# Antibody Fv variants against a DUF3006 domain-containing protein

Target, a DUF3006 domain-containing protein from the Bacteroidota/Chlorobiota group: MRLTDMEIGETYVATRSFHDDNGTLVLVGDHFTLEKIAPSGGTFAMAFEEETLYLDEERQSEIVEHVDRFLRLA

Starting Fv: VH: EVQLVQSGAEVKKPGSSVKVSCKASGYTFKYDIVSWVRQAPGQGLEWMGEIITYFGIAYYAQKFQGRVTITADESTSTAYMELSSLRSEDTAVYYCARLREWLHSFMYWGQGTLVTVSS VL: NFMLTQPHSVSESPGKTVTISCTRSSGSIISSYVQWYQQRPGSAPTTVIYRDSNRPSGVPDRFSGSIDSSSNSASLTISGLKTEDEADYYCQSYDFSAEEWVFGGGTKLTVL

Folding the sequences together gives this model.
Amino acid sequence: MRLTDMEIGETYVATRSFHDDNGTLVLVGDHFTLEKIAPSGGTFAMAFEEETLYLDEERQSEIVEHVDRFLRLA
Amino acid sequence: EVQLVQSGAEVKKPGSSVKVSCKASGYTFKYDIVSWVRQAPGQGLEWMGEIITYFGIAYYAQKFQGRVTITADESTSTAYMELSSLRSEDTAVYYCARLREWLHSFMYWGQGTLVTVSS
Amino acid sequence: NFMLTQPHSVSESPGKTVTISCTRSSGSIISSYVQWYQQRPGSAPTTVIYRDSNRPSGVPDRFSGSIDSSSNSASLTISGLKTEDEADYYCQSYDFSAEEWVFGGGTKLTVL
Repeated sequence: MRLTDMEIGETYVATRSFHDDNGTLVLVGDHFTLEKIAPSGGTFAMAFEEETLYLDEERQSEIVEHVDRFLRLA
Repeated sequence: EVQLVQSGAEVKKPGSSVKVSCKASGYTFKYDIVSWVRQAPGQGLEWMGEIITYFGIAYYAQKFQGRVTITADESTSTAYMELSSLRSEDTAVYYCARLREWLHSFMYWGQGTLVTVSS
Repeated sequence: NFMLTQPHSVSESPGKTVTISCTRSSGSIISSYVQWYQQRPGSAPTTVIYRDSNRPSGVPDRFSGSIDSSSNSASLTISGLKTEDEADYYCQSYDFSAEEWVFGGGTKLTVL
């Protein structure tokens, strides 16, 4: 599942820990309700109610290409 | 206010197993993380593992992999930690603690359960 | 896998300031947030600092946390020491490579 396949308005729970491109820490059990995905060049701004995460297509390629390994739809 | 109430103290023989319960009362969040932390007499804190209660997904410290099983029962708001093949060095107070999401801190702790392993 | 090293004990007089260090053995201290817990004898731990420098509601502002990336360490500073501050203090951080929480060895604070 690619990052762009995530559903706006749905809640996701982290099942694996990671950092975003700005060093923001996500731990197992953190939850987010997705409000928007805004692409800009090779980076995605994922706006959640709780936090905004920034993922680069190259530096966070595993997350971008396989988001279901890190975030689970609740 | 969240309260975590643990099962009572236990005395066990080497080679046996112990199962400690941790019941949550008050407000709880659907995707709560319940962690287990132990403390041997006069020693420091040691993380054993945790569970995402809603998904039933458990994570274990490498030291305890294969000996510890962490489970949850949503219907009773209770988490369990079972430690098998007990040894005298497993004598400790066992705490359950709730990780507060986004704060990344164990904000709520049970009262502790003393498990004594002696022959 | 990393360890968090704390002094075994520290002591200071009431009204003074004490700093408890927490040094990470490998990898960068800034890769994970550092928490600090207070444990009084016979009691469960309580959080005094979370996410490096934040205080939970009810924790006095004389408790502060900081990070020093050059020494790869975190510090808990307690100013205006009171006798009720006498306790064991633990730092804690997450080990991404081992996928587990790590506690420091603990520091006994004595208020003389």

The site comprised strands and loops around target residues Val13–His19, Leu25–His31 and Arg72–Ala74. Antibody residues carry the prefix H: (heavy chain) or L: (light chain), whereas target residues have none, and numbering is sequential along each chain. All structures and outcomes were computational predictions, assessed at the interface rather than measured. Each variant was made from and compared with the incumbent, the best design so far.

## Variant 1

H:F55Y + H:W102N left predicted binding essentially unchanged, and the starting design remained the incumbent. In CDR-H2, H:Tyr55 stayed against Arg72 but exchanged Val13 packing for a hydrogen bond to the Leu73 backbone. In CDR-H3, H:Asn102 lost the tryptophan's contacts with Phe32 and Glu51 and gained a hydrogen bond to His31, while H:Glu101 lost its own. These changes may have balanced.

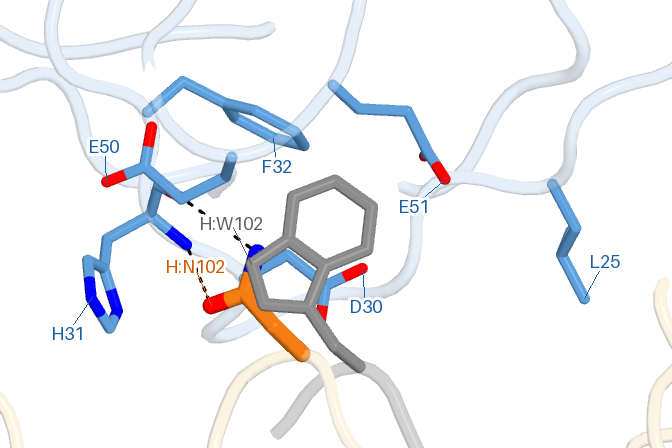
H:W102N near Asp30, His31 and Phe32, with the old side chain gray, the new one orange and target residues blue. Dashes in these pictures mark polar contacts in a single prediction; a bond that most other predictions lack is treated as absent in the text.

## Variant 2

H:F55E + L:Y33D scored below the incumbent. H:Phe55 had rested against Val13 and Arg72, and L:Tyr33, in CDR-L1, against Leu25. The variant could not be placed reliably. Carboxylates were probably poor substitutes for rings beside nonpolar side chains, although neither mutation was tested alone.

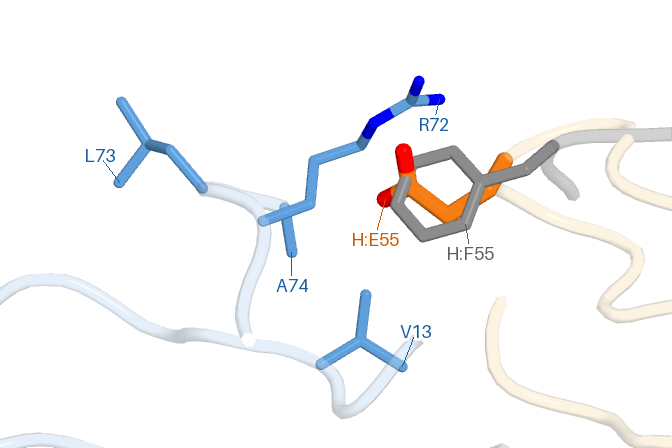
H:F55E beside Val13, Arg72, Leu73 and Ala74.

## Variant 3

L:S31D + L:Y94N scored about level with the incumbent and was not retained. In CDR-L1, L:Asp31 preserved the hydrogen bond to His19, which used the antibody's backbone. In CDR-L3, L:Asn94 kept Leu27 but lost Ser17. New contacts elsewhere, including a hydrogen bond from L:Glu99 to the Ser17 backbone, may have compensated.

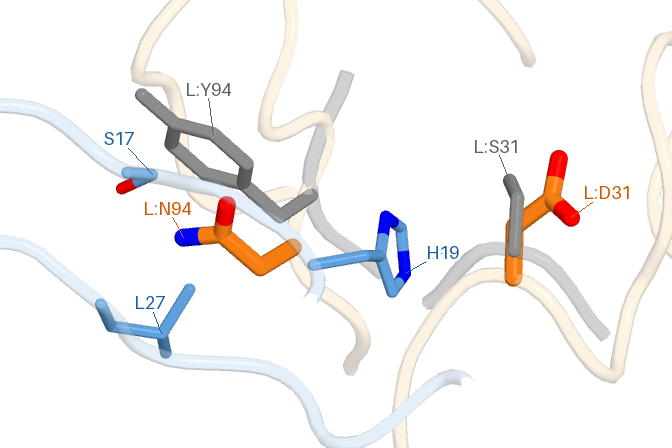
L:Y94N and L:S31D with Ser17, His19 and Leu27.

## Variant 4

H:F55R was predicted to weaken binding greatly. No dependable binding geometry emerged, but the phenylalanine's contacts suggested a reason: arginine would bring a positive charge next to Arg72 and remove a hydrophobic partner for Val13.

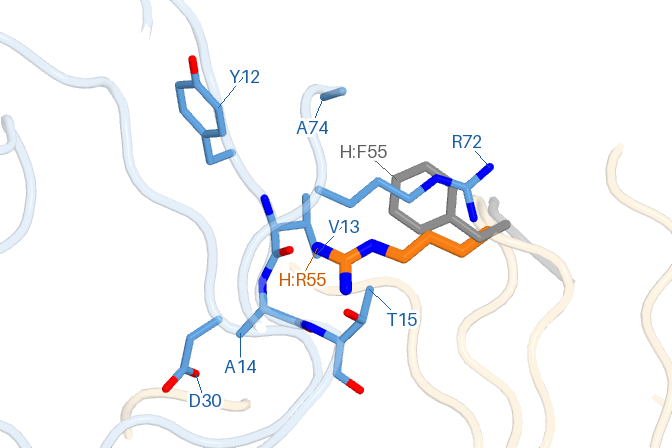
H:F55R laid onto the earlier design's pose, near Val13, Thr15 and Arg72.

## Variant 5

With L:S31H + L:F96Y, predicted binding was reduced. The L:Ser31 backbone had bonded to His19, while L:Phe96 of CDR-L3 had nestled among Ser17, Phe18, His19, Leu25 and Leu27. An added hydroxyl may have fitted poorly there, but the variant's placement was uncertain and the histidine could also have contributed.

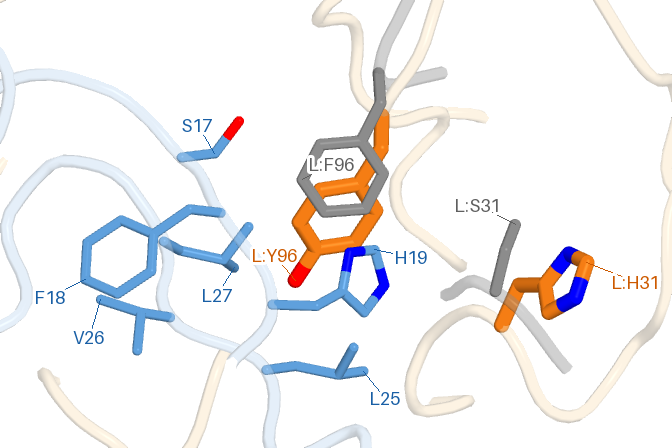
L:F96Y and L:S31H with Ser17–His19 and Leu25–Leu27.

## Variant 6

H:E101R scored far below the incumbent. The CDR-H3 glutamate had lain against His31 and hydrogen-bonded to it. The long, cationic arginine may have been difficult to accommodate there, though no reliable model of the complex was available to show this.

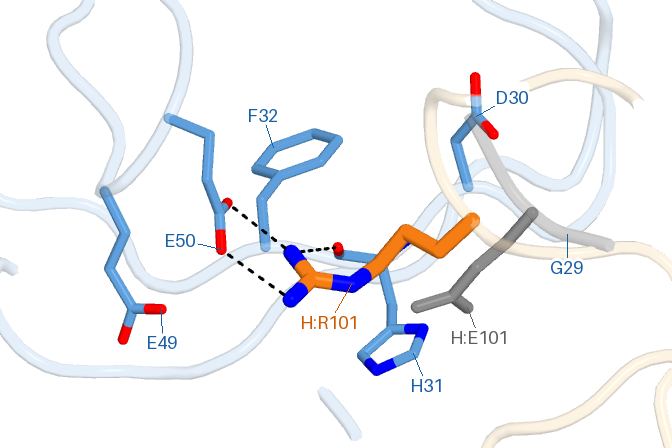
H:E101R near Gly29, Asp30 and His31.

## Variant 7

H:I52L improved predicted binding and was carried forward. In CDR-H2, isoleucine had touched Val28, whereas leucine reached both Val28 and Val13. Moving the side-chain branch outward apparently suited this hydrophobic patch. Elsewhere, H:Tyr31 met His31, H:Ile57 met Thr15, and L:Glu99 formed a salt bridge with Arg16.

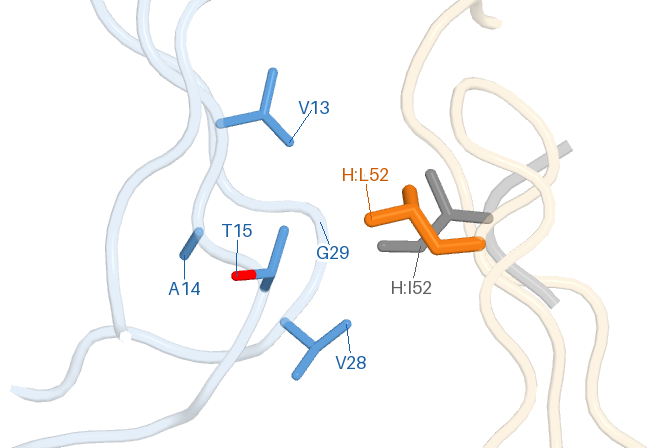
H:I52L with Val13, Thr15 and Val28.

## Variant 8

The modelled interface deteriorated sharply with L:F96Y + L:E99P, for which no trustworthy pose was obtained. Proline removed the charge that had paired with Arg16 and may have distorted CDR-L3. Tyrosine again added a hydroxyl where L:Phe96 had been closely surrounded, but its share of the loss was not isolated.

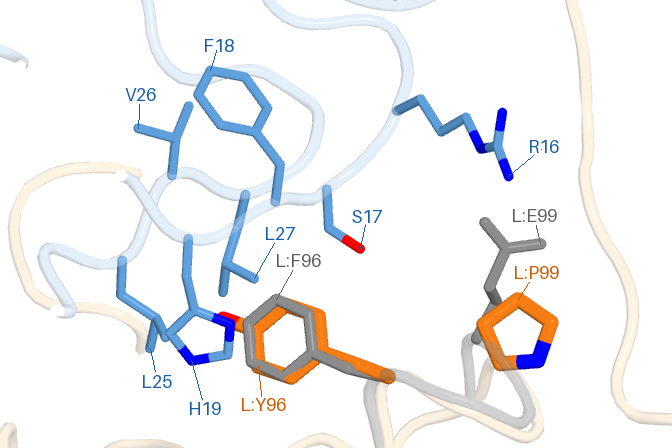
L:F96Y and L:E99P laid onto the earlier design's pose, near Arg16–His19 and Leu25–Leu27.

## Variant 9

H:I33V + L:F96L scored above the incumbent and replaced it. In CDR-H1, H:Val33 kept Val28 but no longer reached Gly29. L:Leu96 retained Ser17, Phe18 and His19 while releasing Leu25 and Leu27. Both smaller side chains thus touched less of the target, so the contacts did not explain the gain, and neither mutation could be credited alone.

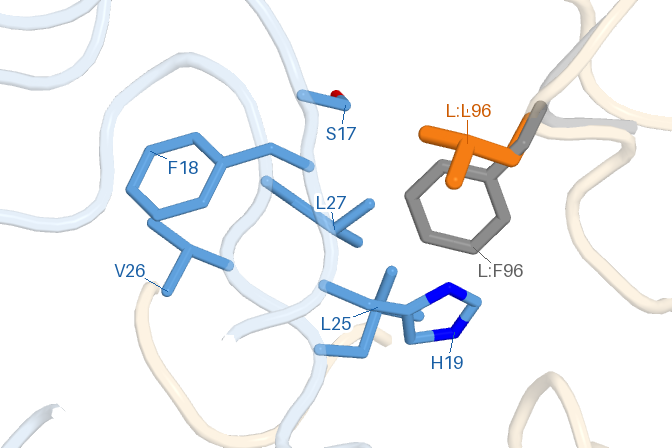
L:F96L among Ser17, Phe18, His19, Leu25 and Leu27.

## Variant 10

Predicted binding was greatly reduced by L:Y94E + L:L96V. L:Glu94 stayed on Leu27 but lost the tyrosine's packing and hydrogen bond with Ser17, and L:Val96 traded Phe18 for Leu25. L:Glu99 shifted from its Arg16 salt bridge to Ser17. A charge beside Leu27, the shorter reach of valine, or both may have been responsible.

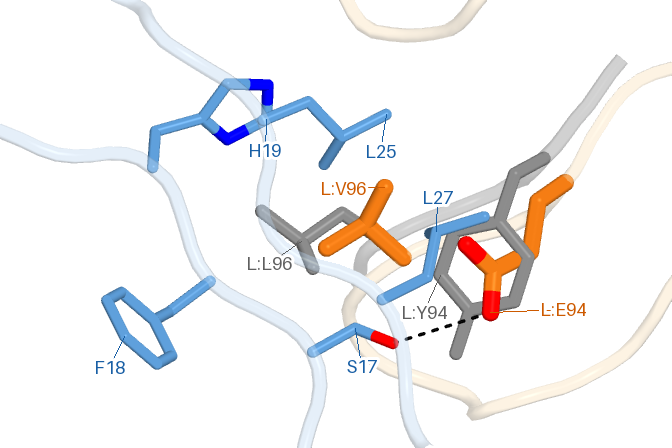
L:L96V and L:Y94E with Ser17, Phe18, Leu25 and Leu27.

## Variant 11

H:Y31L + H:W102N made little difference to predicted binding, and the incumbent stood. In CDR-H1, H:Leu31 held Val13 and His31 but lost Ala74. H:Asn102 gave up Phe32 and Glu51 while preserving the backbone-mediated hydrogen bonds with Asp30 and His31, which perhaps mattered more than ring size. The Arg16 salt bridge disappeared, and CDR-L3 gained packing against Leu25.

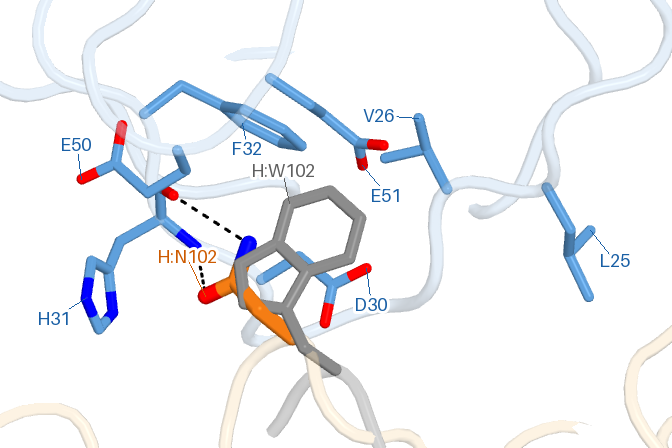
H:W102N with Asp30, His31, Phe32 and Glu51.

## Variant 12

H:E50W + H:F55D, both in CDR-H2, scored far below the incumbent. H:Trp50 packed against Val28, which the glutamate had only grazed. H:Asp55 formed a salt bridge with Arg72 but lost Val13 and Thr15, as did H:Tyr31 and H:Ile57, respectively. H:Tyr54 gained contacts with Val13 and Leu73. The lost packing may have outweighed these additions, or the bulky tryptophan may have disturbed the loop.

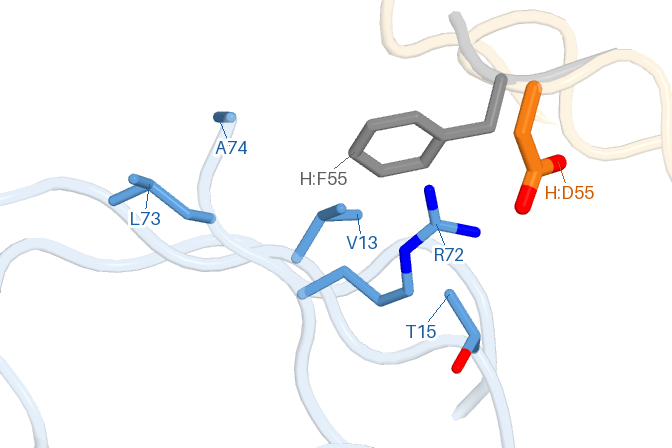
H:F55D near Val13, Thr15 and Arg72.

## Variant 13

Predicted binding was about the same with H:E101H, which was not kept. Histidine reproduced the glutamate's packing and hydrogen bond with His31, suggesting that this position did not require a negative charge.

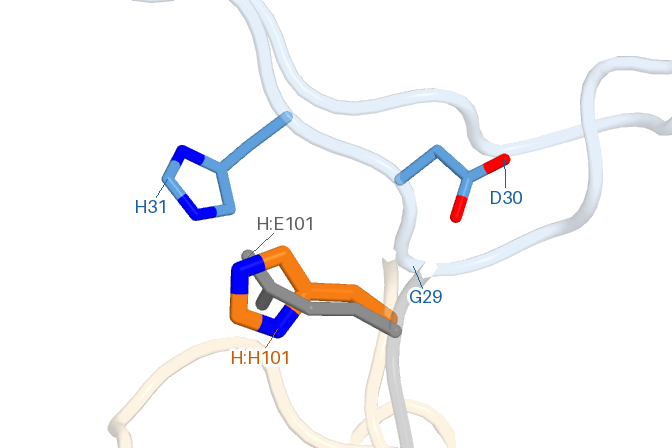
H:E101H beside Gly29, Asp30 and His31.

## Variant 14

H:I57T was predicted to weaken binding. The CDR-H2 isoleucine had leaned on Thr15, whereas threonine made no persistent contact with the target. The smaller, more polar side chain probably could not sustain that packing.

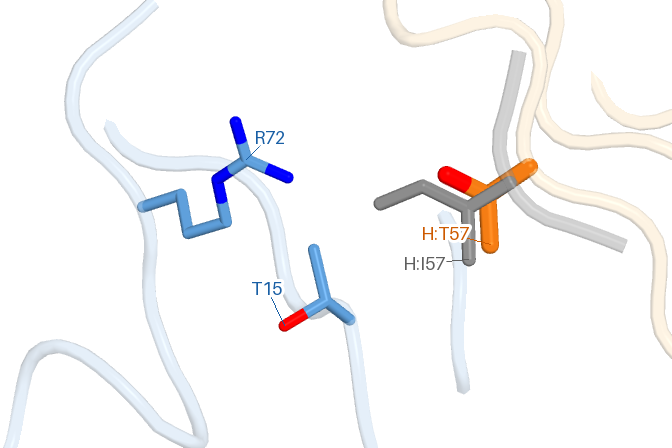
H:I57T with Thr15 and Arg72.

## Variant 15

The modelled interface improved with H:Y54H + H:E101A, which became the incumbent. In CDR-H2, H:His54 lost the tyrosine's Ala74 contact and found no stable replacement. H:Ala101 lay against Gly29 and Asp30 instead of His31. H:Trp102 lost its packing with Asp30 and Phe32 and its bond to the His31 backbone, while L:Tyr94 and L:Leu96 gained Leu25. The small alanine may have let the loops settle differently, although the two mutations were not separated.

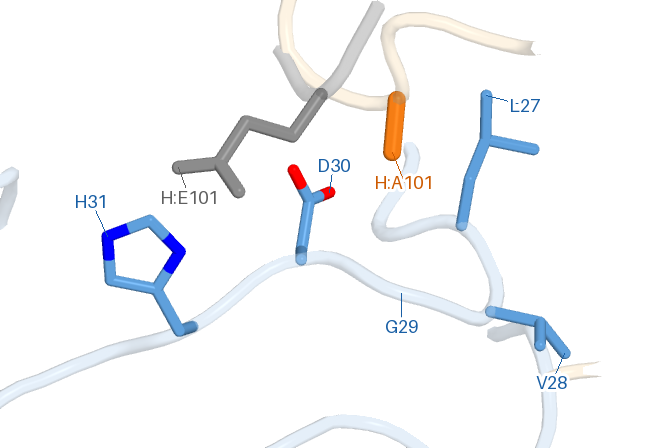
H:E101A alongside target residues Leu27–His31.

## Variant 16

H:H104M reduced predicted binding. Like histidine, the CDR-H3 methionine contacted Leu25 and Leu27, so its own contacts did not explain the result. The effect may have been indirect, since H:Ala101 lost Gly29 and Asp30 as H:Trp102 regained Phe32.

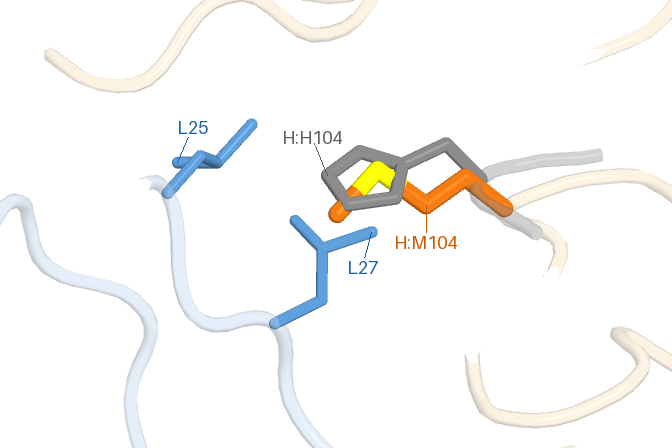
H:H104M with Leu25 and Leu27.

## Variant 17

H:W102N alone scored on a par with the incumbent, which was retained. Asparagine kept the backbone hydrogen bond to Asp30 and added Asp30 packing and hydrogen bonds to His31. H:His104 also bonded to Asp30, but H:Ala101 lost Gly29 and Asp30. Polar contacts apparently made up for the changes in packing.

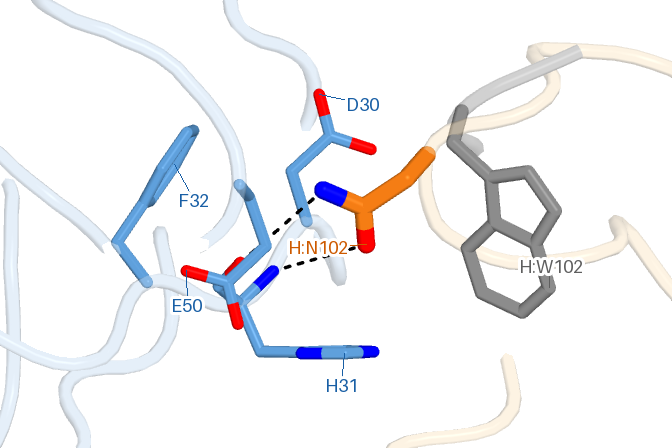
H:W102N near Asp30, His31 and Phe32.

## Final design and target preferences

Variant 15 was the best overall and scored far above the start. It carried H:I33V + H:I52L + H:Y54H + H:E101A + L:F96L.

Final Fv: VH: EVQLVQSGAEVKKPGSSVKVSCKASGYTFKYDVVSWVRQAPGQGLEWMGEILTHFGIAYYAQKFQGRVTITADESTSTAYMELSSLRSEDTAVYYCARLRAWLHSFMYWGQGTLVTVSS VL: NFMLTQPHSVSESPGKTVTISCTRSSGSIISSYVQWYQQRPGSAPTTVIYRDSNRPSGVPDRFSGSIDSSSNSASLTISGLKTEDEADYYCQSYDLSAEEWVFGGGTKLTVL

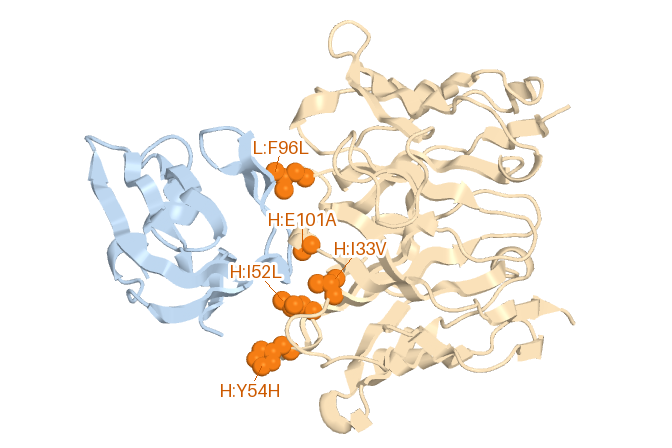
The final complex, with the target pale blue, the binder pale orange and side chains differing from the start as orange spheres.

The predictions favored hydrophobic coverage of Val13, Thr15 and Val28 by H:Val33, H:Leu52, H:Phe55, H:Ile57 and H:Tyr59, the last also bonding to the Thr15 backbone. Position H:55 appeared to prefer an aromatic ring: tyrosine was tolerated in a paired mutation, whereas every variant with a charge there scored lower, even with a salt bridge to Arg72.

Across Ser17–His19, Leu25 and Leu27, the favored set was L:Tyr94, L:Leu96, L:Trp101 and H:His104, with L:Glu99 pairing with nearby Arg16. Beside Gly29–His31, H:101 accepted alanine, glutamate or histidine. Position H:102 accepted tryptophan or asparagine, both preserving its backbone bond to Asp30.

The predictions argued against arginine at H:55 or H:101, threonine at H:57 and methionine at H:104. On the weaker evidence of paired mutations, they also disfavored acidic residues at L:33 or L:94, tyrosine or valine at L:96, proline at L:99 and tryptophan at H:50.